# Substitutions in a Minibinder Designed Against a Rap1a Immunity Protein Domain

## The starting design

The starting design was a helical minibinder of 72 residues, and it had no reliably predicted position on its target. That target was a Rap1a immunity protein domain-containing protein from Nitrobacteraceae, possibly represented here by a single domain.

Target sequence: MSHTGGWCRRWLLVLALSSGPLLATAGWQVLQAESQKAKIVGLGATTCQRFSDDVKANPVLRRDYLAWAQGFMSGIILSRPPGVDEGLDLAPVTFDLVGQLHFLEDHCAQNAALDFSDAVEALYKRLRKEGRT

Starting binder sequence: SEKERRQRRALAIIAEKAEEILEILENADDDDDENEIRAAVLDTADEMYDIAKDNELPDYIIEAIAKFILSL

Here is the predicted structure of the unmutated complex.
């Protein structure tokens, strides 16, 4: 019942994981037929233009896109060969999450036709470079 | 030093923007569009973040602003 908990419930009408309200058919988030070839799903499959329009119209969506980005990058790390990127910090003090959001917003503004997942891949490369310094 | 003067001026500006956020929240009521209120607060908080980064304020201040932004 913390203020955070109660506050989140009242605001969740807007914050609802817009990609997730299909929990009644929850199969797509877990069981989508990824069978024939890998496809990006969820918010990462949208275009950079759509991302830019979404966060302009409803700033709370920035957190949904960031959460998707973090999950995707965590997946990249886990898919790497053993020892590669294993200790990569995805939230370094020198390039914090707000800075990462600004990076995604700037990247997508300059690359409207790309997918949001492409911007997240660029962010991942930037974080690897940050981790080496 | 000049860095210290720059940091003090940046802190004063950030404090003014924090007061603007409090005023926005105090003046909001149930009839207001929640997204517009959130956007106005976020715009001001983003300014605070940029000022803190640009003026090289201590990390704990930048992190506090960033945490606030992400909580909205």
């Amino acid at each position: 019942m913390s203020h955070t908990g109660g506050w989140c419930r009242r605001w969740l009408l807007v914050l609802a994981l817009s990609s997730g309200p299909l929990l009644a058919t929850a199969g797509w988030q877990v069981l989508q037929a990824e069978s024939q070839k890998a496809k990006i799903v969820g918010l990462g499959a949208t275009t950079c233009q759509r991302f830019s329009d979404d966060v302009k119209a409803n700033p709370v969506l920035r957190r949904d896109y960031l959460a998707w980005a973090q999950g995707f990058m965590s997946g990249i790390i886990l898919s790497r060969p053993p020892g590669v990127d294993e200790g990569l910090d995805l939230a370094p003090v020198t390039f914090d999450l707000v800075g990462q959001l600004h990076f995604l917003e700037d990247h997508c503004a300059q690359n409207a036709a790309l997918d949001f997942s492409d911007a997240v891949e660029a962010l991942y490369k930037r974080l690897r470079k940050e981790g080496r310094t | 030093s000049e860095k210290e003067r720059r940091q003090r001026r940046a802190l004063a500006i950030i404090a003014e923007k924090a007061e603007e956020i409090l005023e926005i929240l105090e003046n909001a009521d149930d009839d207001d569009d929640e997204n517009e209120i959130r956007a106005a607060v976020l715009d001001t908080a983003d300014e605070m973040y940029d000022i803190a980064k640009d003026n090289e304020l201590p990390d704990y201040i930048i992190e506090a602003i960033a945490k606030f932004i992400l909580s909205l």

All structures and binding changes described here came from computation, and none was observed in an experiment. Each variant was made from the best design up to that point, called the reference, and compared with it.

## The binder's second and third helices

The first variant changed Glu34 to Gln in helix 2 and Ile69 to Gln in helix 3, neither residue having any assignable contacts. Predicted affinity fell, and the starting design remained the reference. The variant also lacked a defined placement, so no contact could explain the decline.

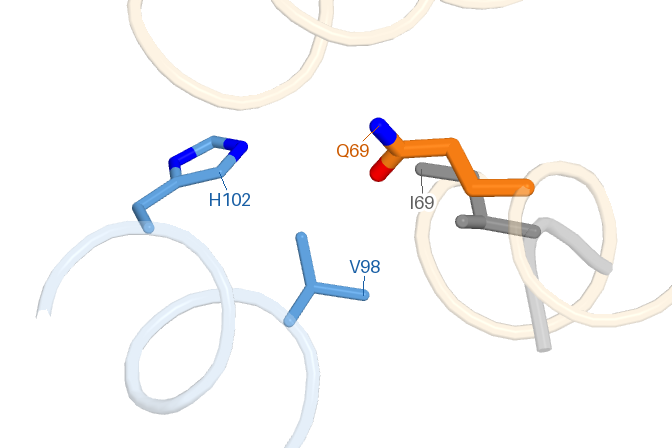
Ile69 to Gln near target Val98 and His102, with the old side chain in gray, the new one in orange and target residues in blue. These views use one predicted model apiece and draw its polar contacts as dashes; the text counts only contacts that most of the models share.

Asp50 in helix 2, likewise without known partners, was changed to Arg. Predicted affinity rose sharply, and this variant became the reference. The binder now had a well-defined position, in which Arg50 lay against target His102 and formed a salt bridge with target Asp106. The reversal of charge probably turned repulsion from Asp106 into attraction.

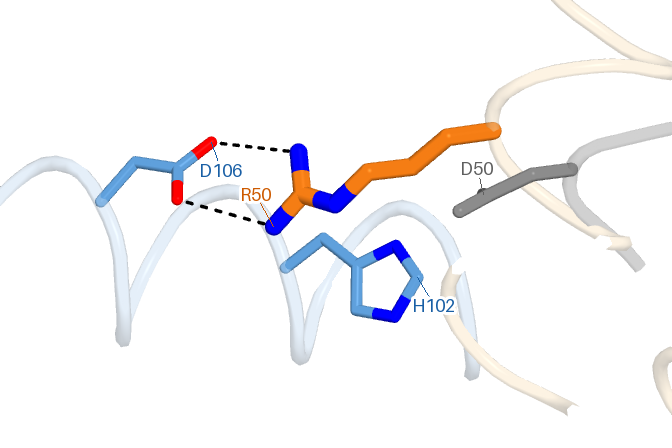
Asp50 to Arg, with target His102 and Asp106.

Tyr49 to Leu was combined with Ile62 to Val. In the reference, Tyr49 of helix 2 rested against target Asp96, Val98, Gly99 and His102, and hydrogen-bonded to Asp96 and the Gly99 backbone. Ile62 of helix 3 only grazed Asp96. The pair was predicted to destabilize the complex severely, and the binder could no longer be placed reliably. Loss of the tyrosine's ring and hydroxyl was the likelier cause, although the substitutions were not separated.

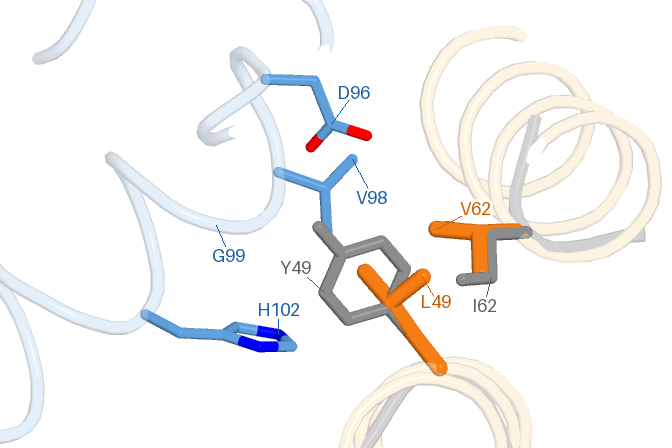
Tyr49 to Leu and Ile62 to Val, overlaid on the reference pose, with target Asp96, Val98, Gly99 and His102.

Tyr49 to Asn, made alone, put a small polar residue at the same site between target Asp96 and His102. Predicted affinity fell steeply, and no dependable arrangement emerged. Asparagine can form hydrogen bonds, but it presumably lacked the reach and surface of tyrosine.

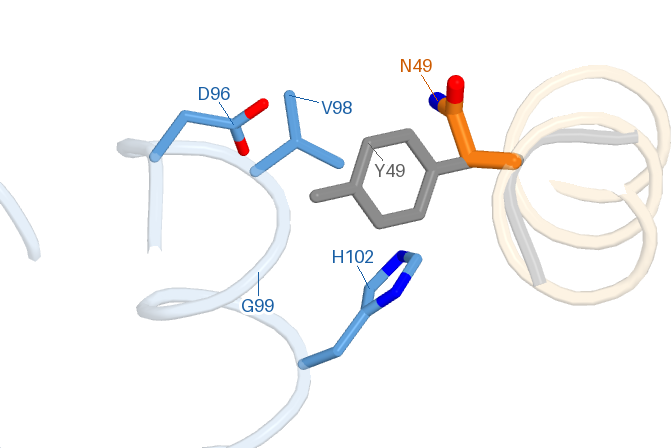
Tyr49 to Asn, overlaid on the reference pose, with target Asp96, Val98, Gly99 and His102.

Another variant paired Arg38 to Phe with Ser71 to Asp. Arg38 of helix 2 had leaned on target Val60, while the backbone of Ser71 in helix 3 had hydrogen-bonded to target Arg63. Together they were predicted to destabilize the complex. Phe38 reached both Pro59 and Val60 of the target, but Asp71 kept only marginal contact with Arg63. The cost could not be assigned to either substitution.

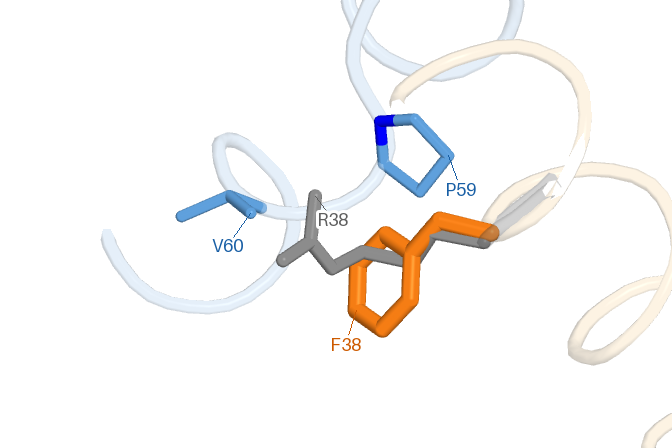
Arg38 to Phe, with target Pro59 and Val60.

Lys53 of helix 2, which hydrogen-bonded to the backbone of target Thr94, was changed to Leu. The result was a fall in predicted affinity. Leu53 made no consistent contact with the target, probably because its shorter, nonpolar side chain offered nothing to that loop's backbone.

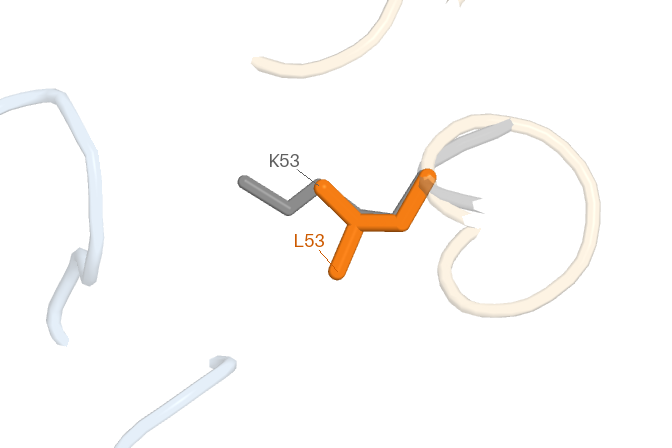
Lys53 to Leu, with the old binder overlaid on the new pose and no target residue near enough to draw.

Tyr49 to Arg introduced a positive charge where the tyrosine had bonded to target Asp96 and Gly99. A large destabilization was predicted, and the binder's position became uncertain. Although arginine could in principle pair with Asp96, it apparently could not replace the fit of the phenolic ring.

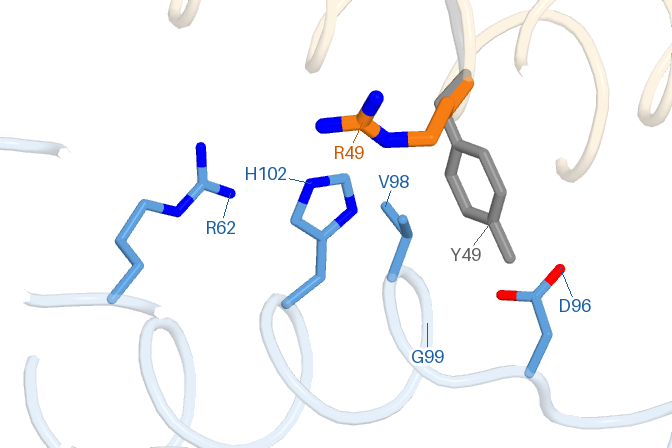
Tyr49 to Arg, overlaid on the reference pose, with target Arg62, Asp96, Val98, Gly99 and His102.

Tyr49 to Lys was tried with Ser71 to Asp, altering both the residue beside target Asp96 and one bonded to target Arg63. Predicted affinity fell heavily, again leaving no settled placement. The earlier single substitutions suggested that losing Tyr49 could suffice to explain this.

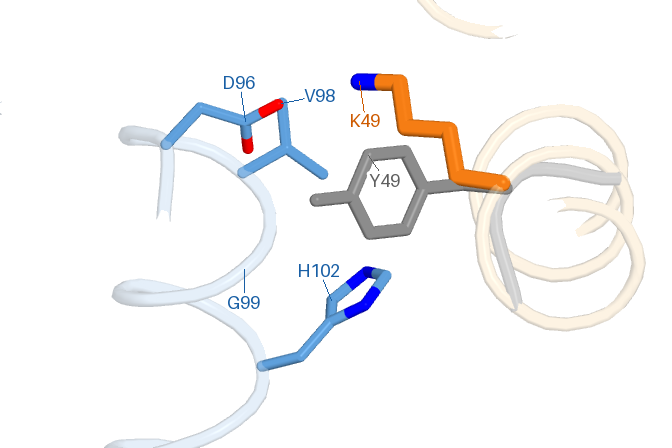
Tyr49 to Lys, overlaid on the reference pose, with target Asp96, Val98, Gly99 and His102.

## The binder's C-terminus and third helix

The terminal residue, whose backbone hydrogen-bonded to target Arg63, was changed from Leu72 to Ile. Predicted affinity held steady, and the reference was kept. The bond persisted, as was reasonable for a main-chain interaction, and binder Asn35 gained a contact with target Asn58 without evident benefit.

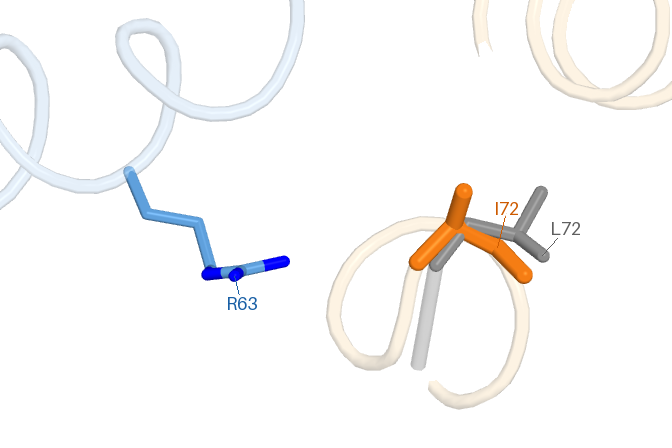
Leu72 to Ile, with target Arg63.

Ala66 of helix 3, which sat against target Val98, was changed to Ser. This was predicted to stabilize the complex, and the variant became the reference, carrying Arg50 and Ser66. Serine retained the Val98 contact and added a hydrogen bond to target Asp96. Its hydroxyl probably helped by supplying the carboxylate with another partner while adding little bulk.

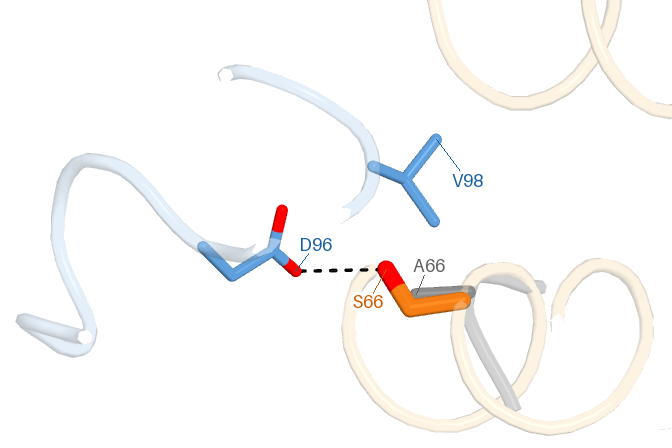
Ala66 to Ser, with target Asp96 and Val98.

Ile62 to Leu reshaped a side chain that only skimmed target Asp96. Predicted affinity was essentially unchanged, and the substitution was not retained. Leu62 was equally peripheral. Binder Arg38 lost its contact with target Pro59, and the bond from Ser71 to target Arg63 disappeared, suggesting that neither was critical.

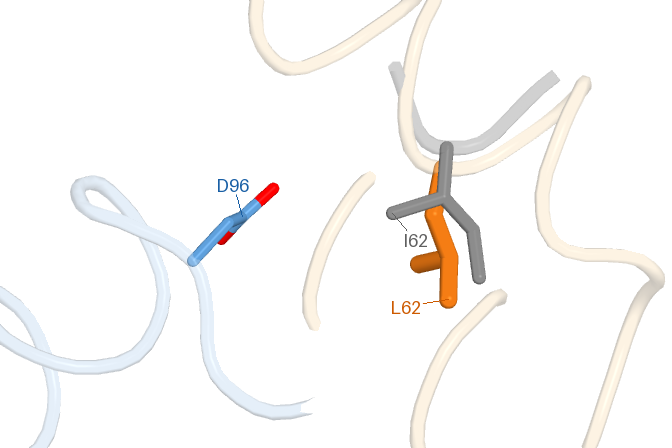
Ile62 to Leu, with target Asp96.

## Positions along the two helices

Arg38, which in this reference lay on target Pro59 and Val60, was changed to Tyr. The substitution was predicted to be about neutral and was set aside. Tyr38 covered the same residues, and binder Leu42 gained contact with target Arg62. However, binder Ser66, Leu70 and Ser71 lost contacts with target Val98, Leu97 and Arg63, respectively, so gains and losses may have offset each other.

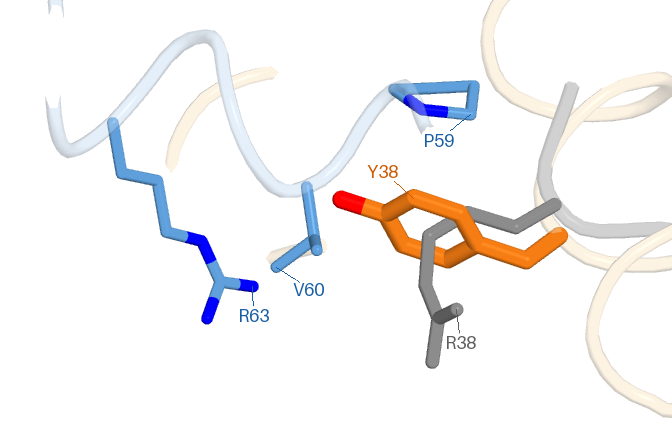
Arg38 to Tyr, with target Pro59, Val60 and Arg63.

Ile69 to Leu exchanged one hydrophobic isomer for another against target Val98. Predicted affinity fell sharply. Leu69 still touched Val98, although binder Ser66 no longer did. The altered branching may have disturbed the fit of helix 3, but the contacts hardly accounted for so large an effect.

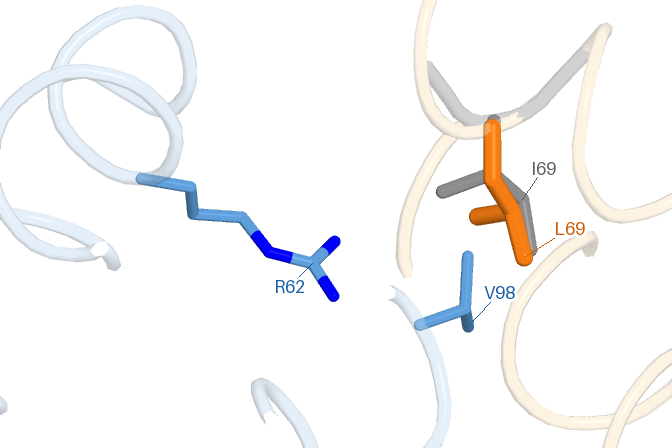
Ile69 to Leu, with the old binder overlaid on the new pose, beside target Arg62 and Val98.

Asn35 to Lys was made together with Tyr49 to Phe. Asn35 of helix 2 had only brushed target Ala57, Asn58 and Pro59, whereas Tyr49 had bonded to target Asp96 and Gly99. The variant was predicted to destabilize the complex greatly and had no trustworthy placement. Because phenylalanine keeps the ring, this pointed to a need for the hydroxyl, though Lys35 may have contributed.

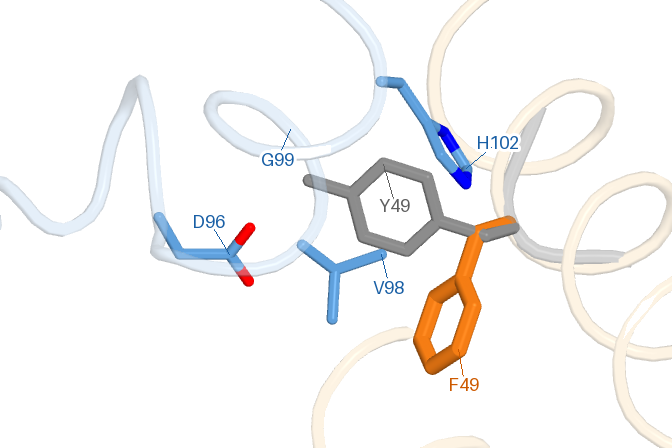
Tyr49 to Phe, overlaid on the reference pose, with target Asp96, Val98, Gly99 and His102.

Leu42 to Ala was combined with Tyr60 to Ser. Leu42 of helix 2 had rested on target Pro59, and Tyr60 of helix 3 had no lasting target contact. Predicted affinity rose, and both substitutions passed into the new reference. Ala42 still met Pro59, and Ser60 remained clear of the target. Binder Asn35 came to rest on target Asn58, while Ser71 lost its bond to target Arg63. Reduced bulk may have let helix 2 settle differently, but neither substitution could be credited alone.

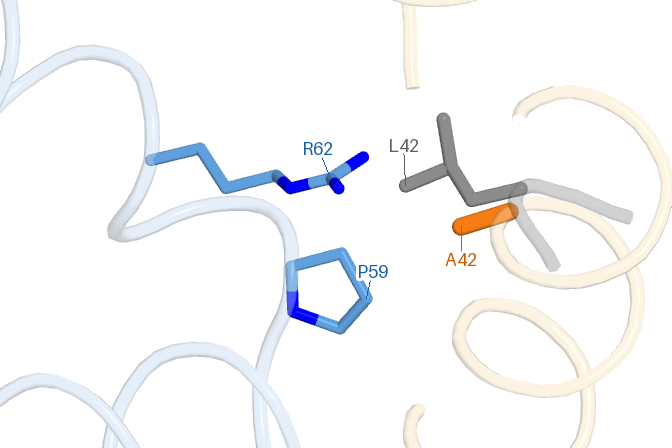
Leu42 to Ala, with target Pro59 and Arg62.

Asp59 of binder helix 3, in faint contact with target Val93, was changed to Phe. No appreciable shift in affinity was predicted, and the reference stood. Phe59 made fuller contact with Val93, but nonpolar packing on this loop residue seemed to add little.

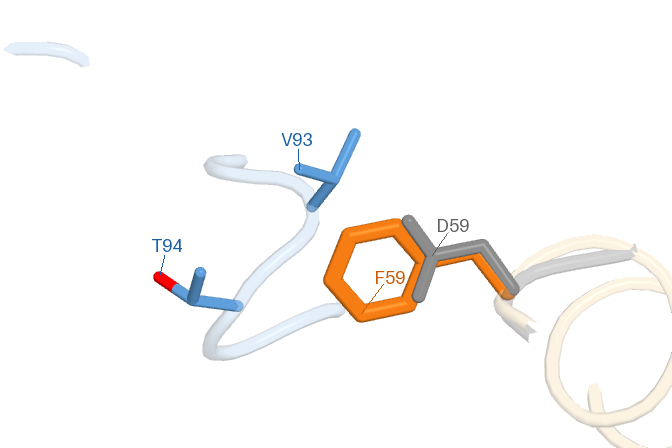
Asp59 to Phe, with the old binder overlaid on the new pose, beside target Val93 and Thr94.

Tyr49 to His placed a smaller, polar ring where tyrosine had spanned target Asp96, Val98, Gly99 and His102. A large fall in predicted affinity followed, and the binder's placement was lost. Histidine was probably too short to reproduce the tyrosine's hydrogen bonds and packing together.

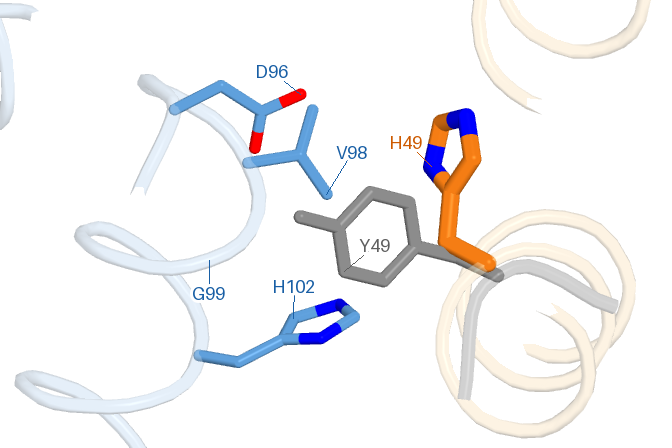
Tyr49 to His, overlaid on the reference pose, with target Asp96, Val98, Gly99 and His102.

Ala42 to Val enlarged a side chain lying on target Pro59. Predicted affinity stayed level, and alanine was retained. Val42 made the same contact, suggesting that either small nonpolar residue fitted.

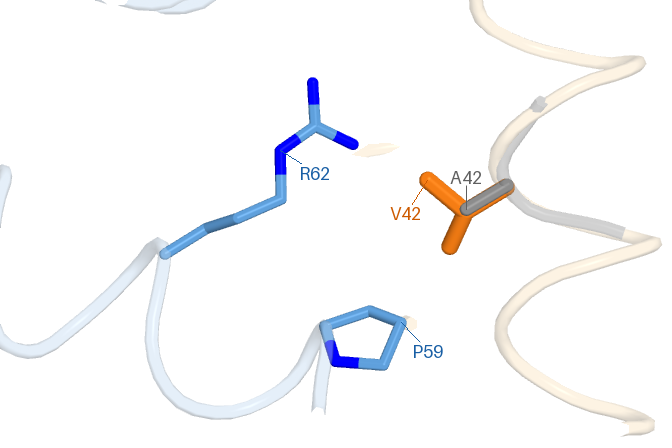
Ala42 to Val, with target Pro59 and Arg62.

## The resulting interface

The best design carried Leu42 to Ala, Asp50 to Arg, Tyr60 to Ser and Ala66 to Ser. Its interface was confidently modelled, and its predicted affinity was far above that of the starting design.

Final binder sequence: SEKERRQRRALAIIAEKAEEILEILENADDDDDENEIRAAVADTADEMYRIAKDNELPDSIIEAISKFILSL

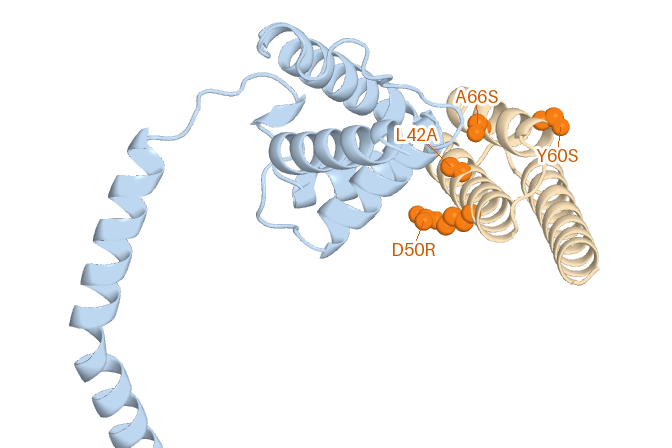
The whole final complex, with the target in pale blue, the binder in pale orange and side chains that differ from the start as orange spheres.

The predictions favored a binder built around the target surface from Asp96 to Asp106. They called for tyrosine at binder position 49, to cover target Val98 and His102 while bonding to Asp96 and Gly99. They also preferred arginine at 50 opposite Asp106, a long hydrogen-bond donor such as lysine at 53 for the Thr94 backbone, serine at 66 for Asp96, and isoleucine at 69 against Val98.

Two binder residues that were never varied also supported the modelled interface. Asp46 formed a salt bridge with target Arg62 and a hydrogen bond with His102, despite lying near the like-charged Glu105. Leu70 lay on target Leu97 and Val98 and bonded to Arg63 through its backbone.

There was more latitude over target Pro59 and Val60, where arginine or tyrosine served at binder position 38, and alanine or valine at 42. Positions 59, 62 and 72 each tolerated the single substitution made there alone. The predictions argued against any of the tested replacements for Tyr49, an acidic residue facing target Asp106, and leucine at binder position 53 or 69.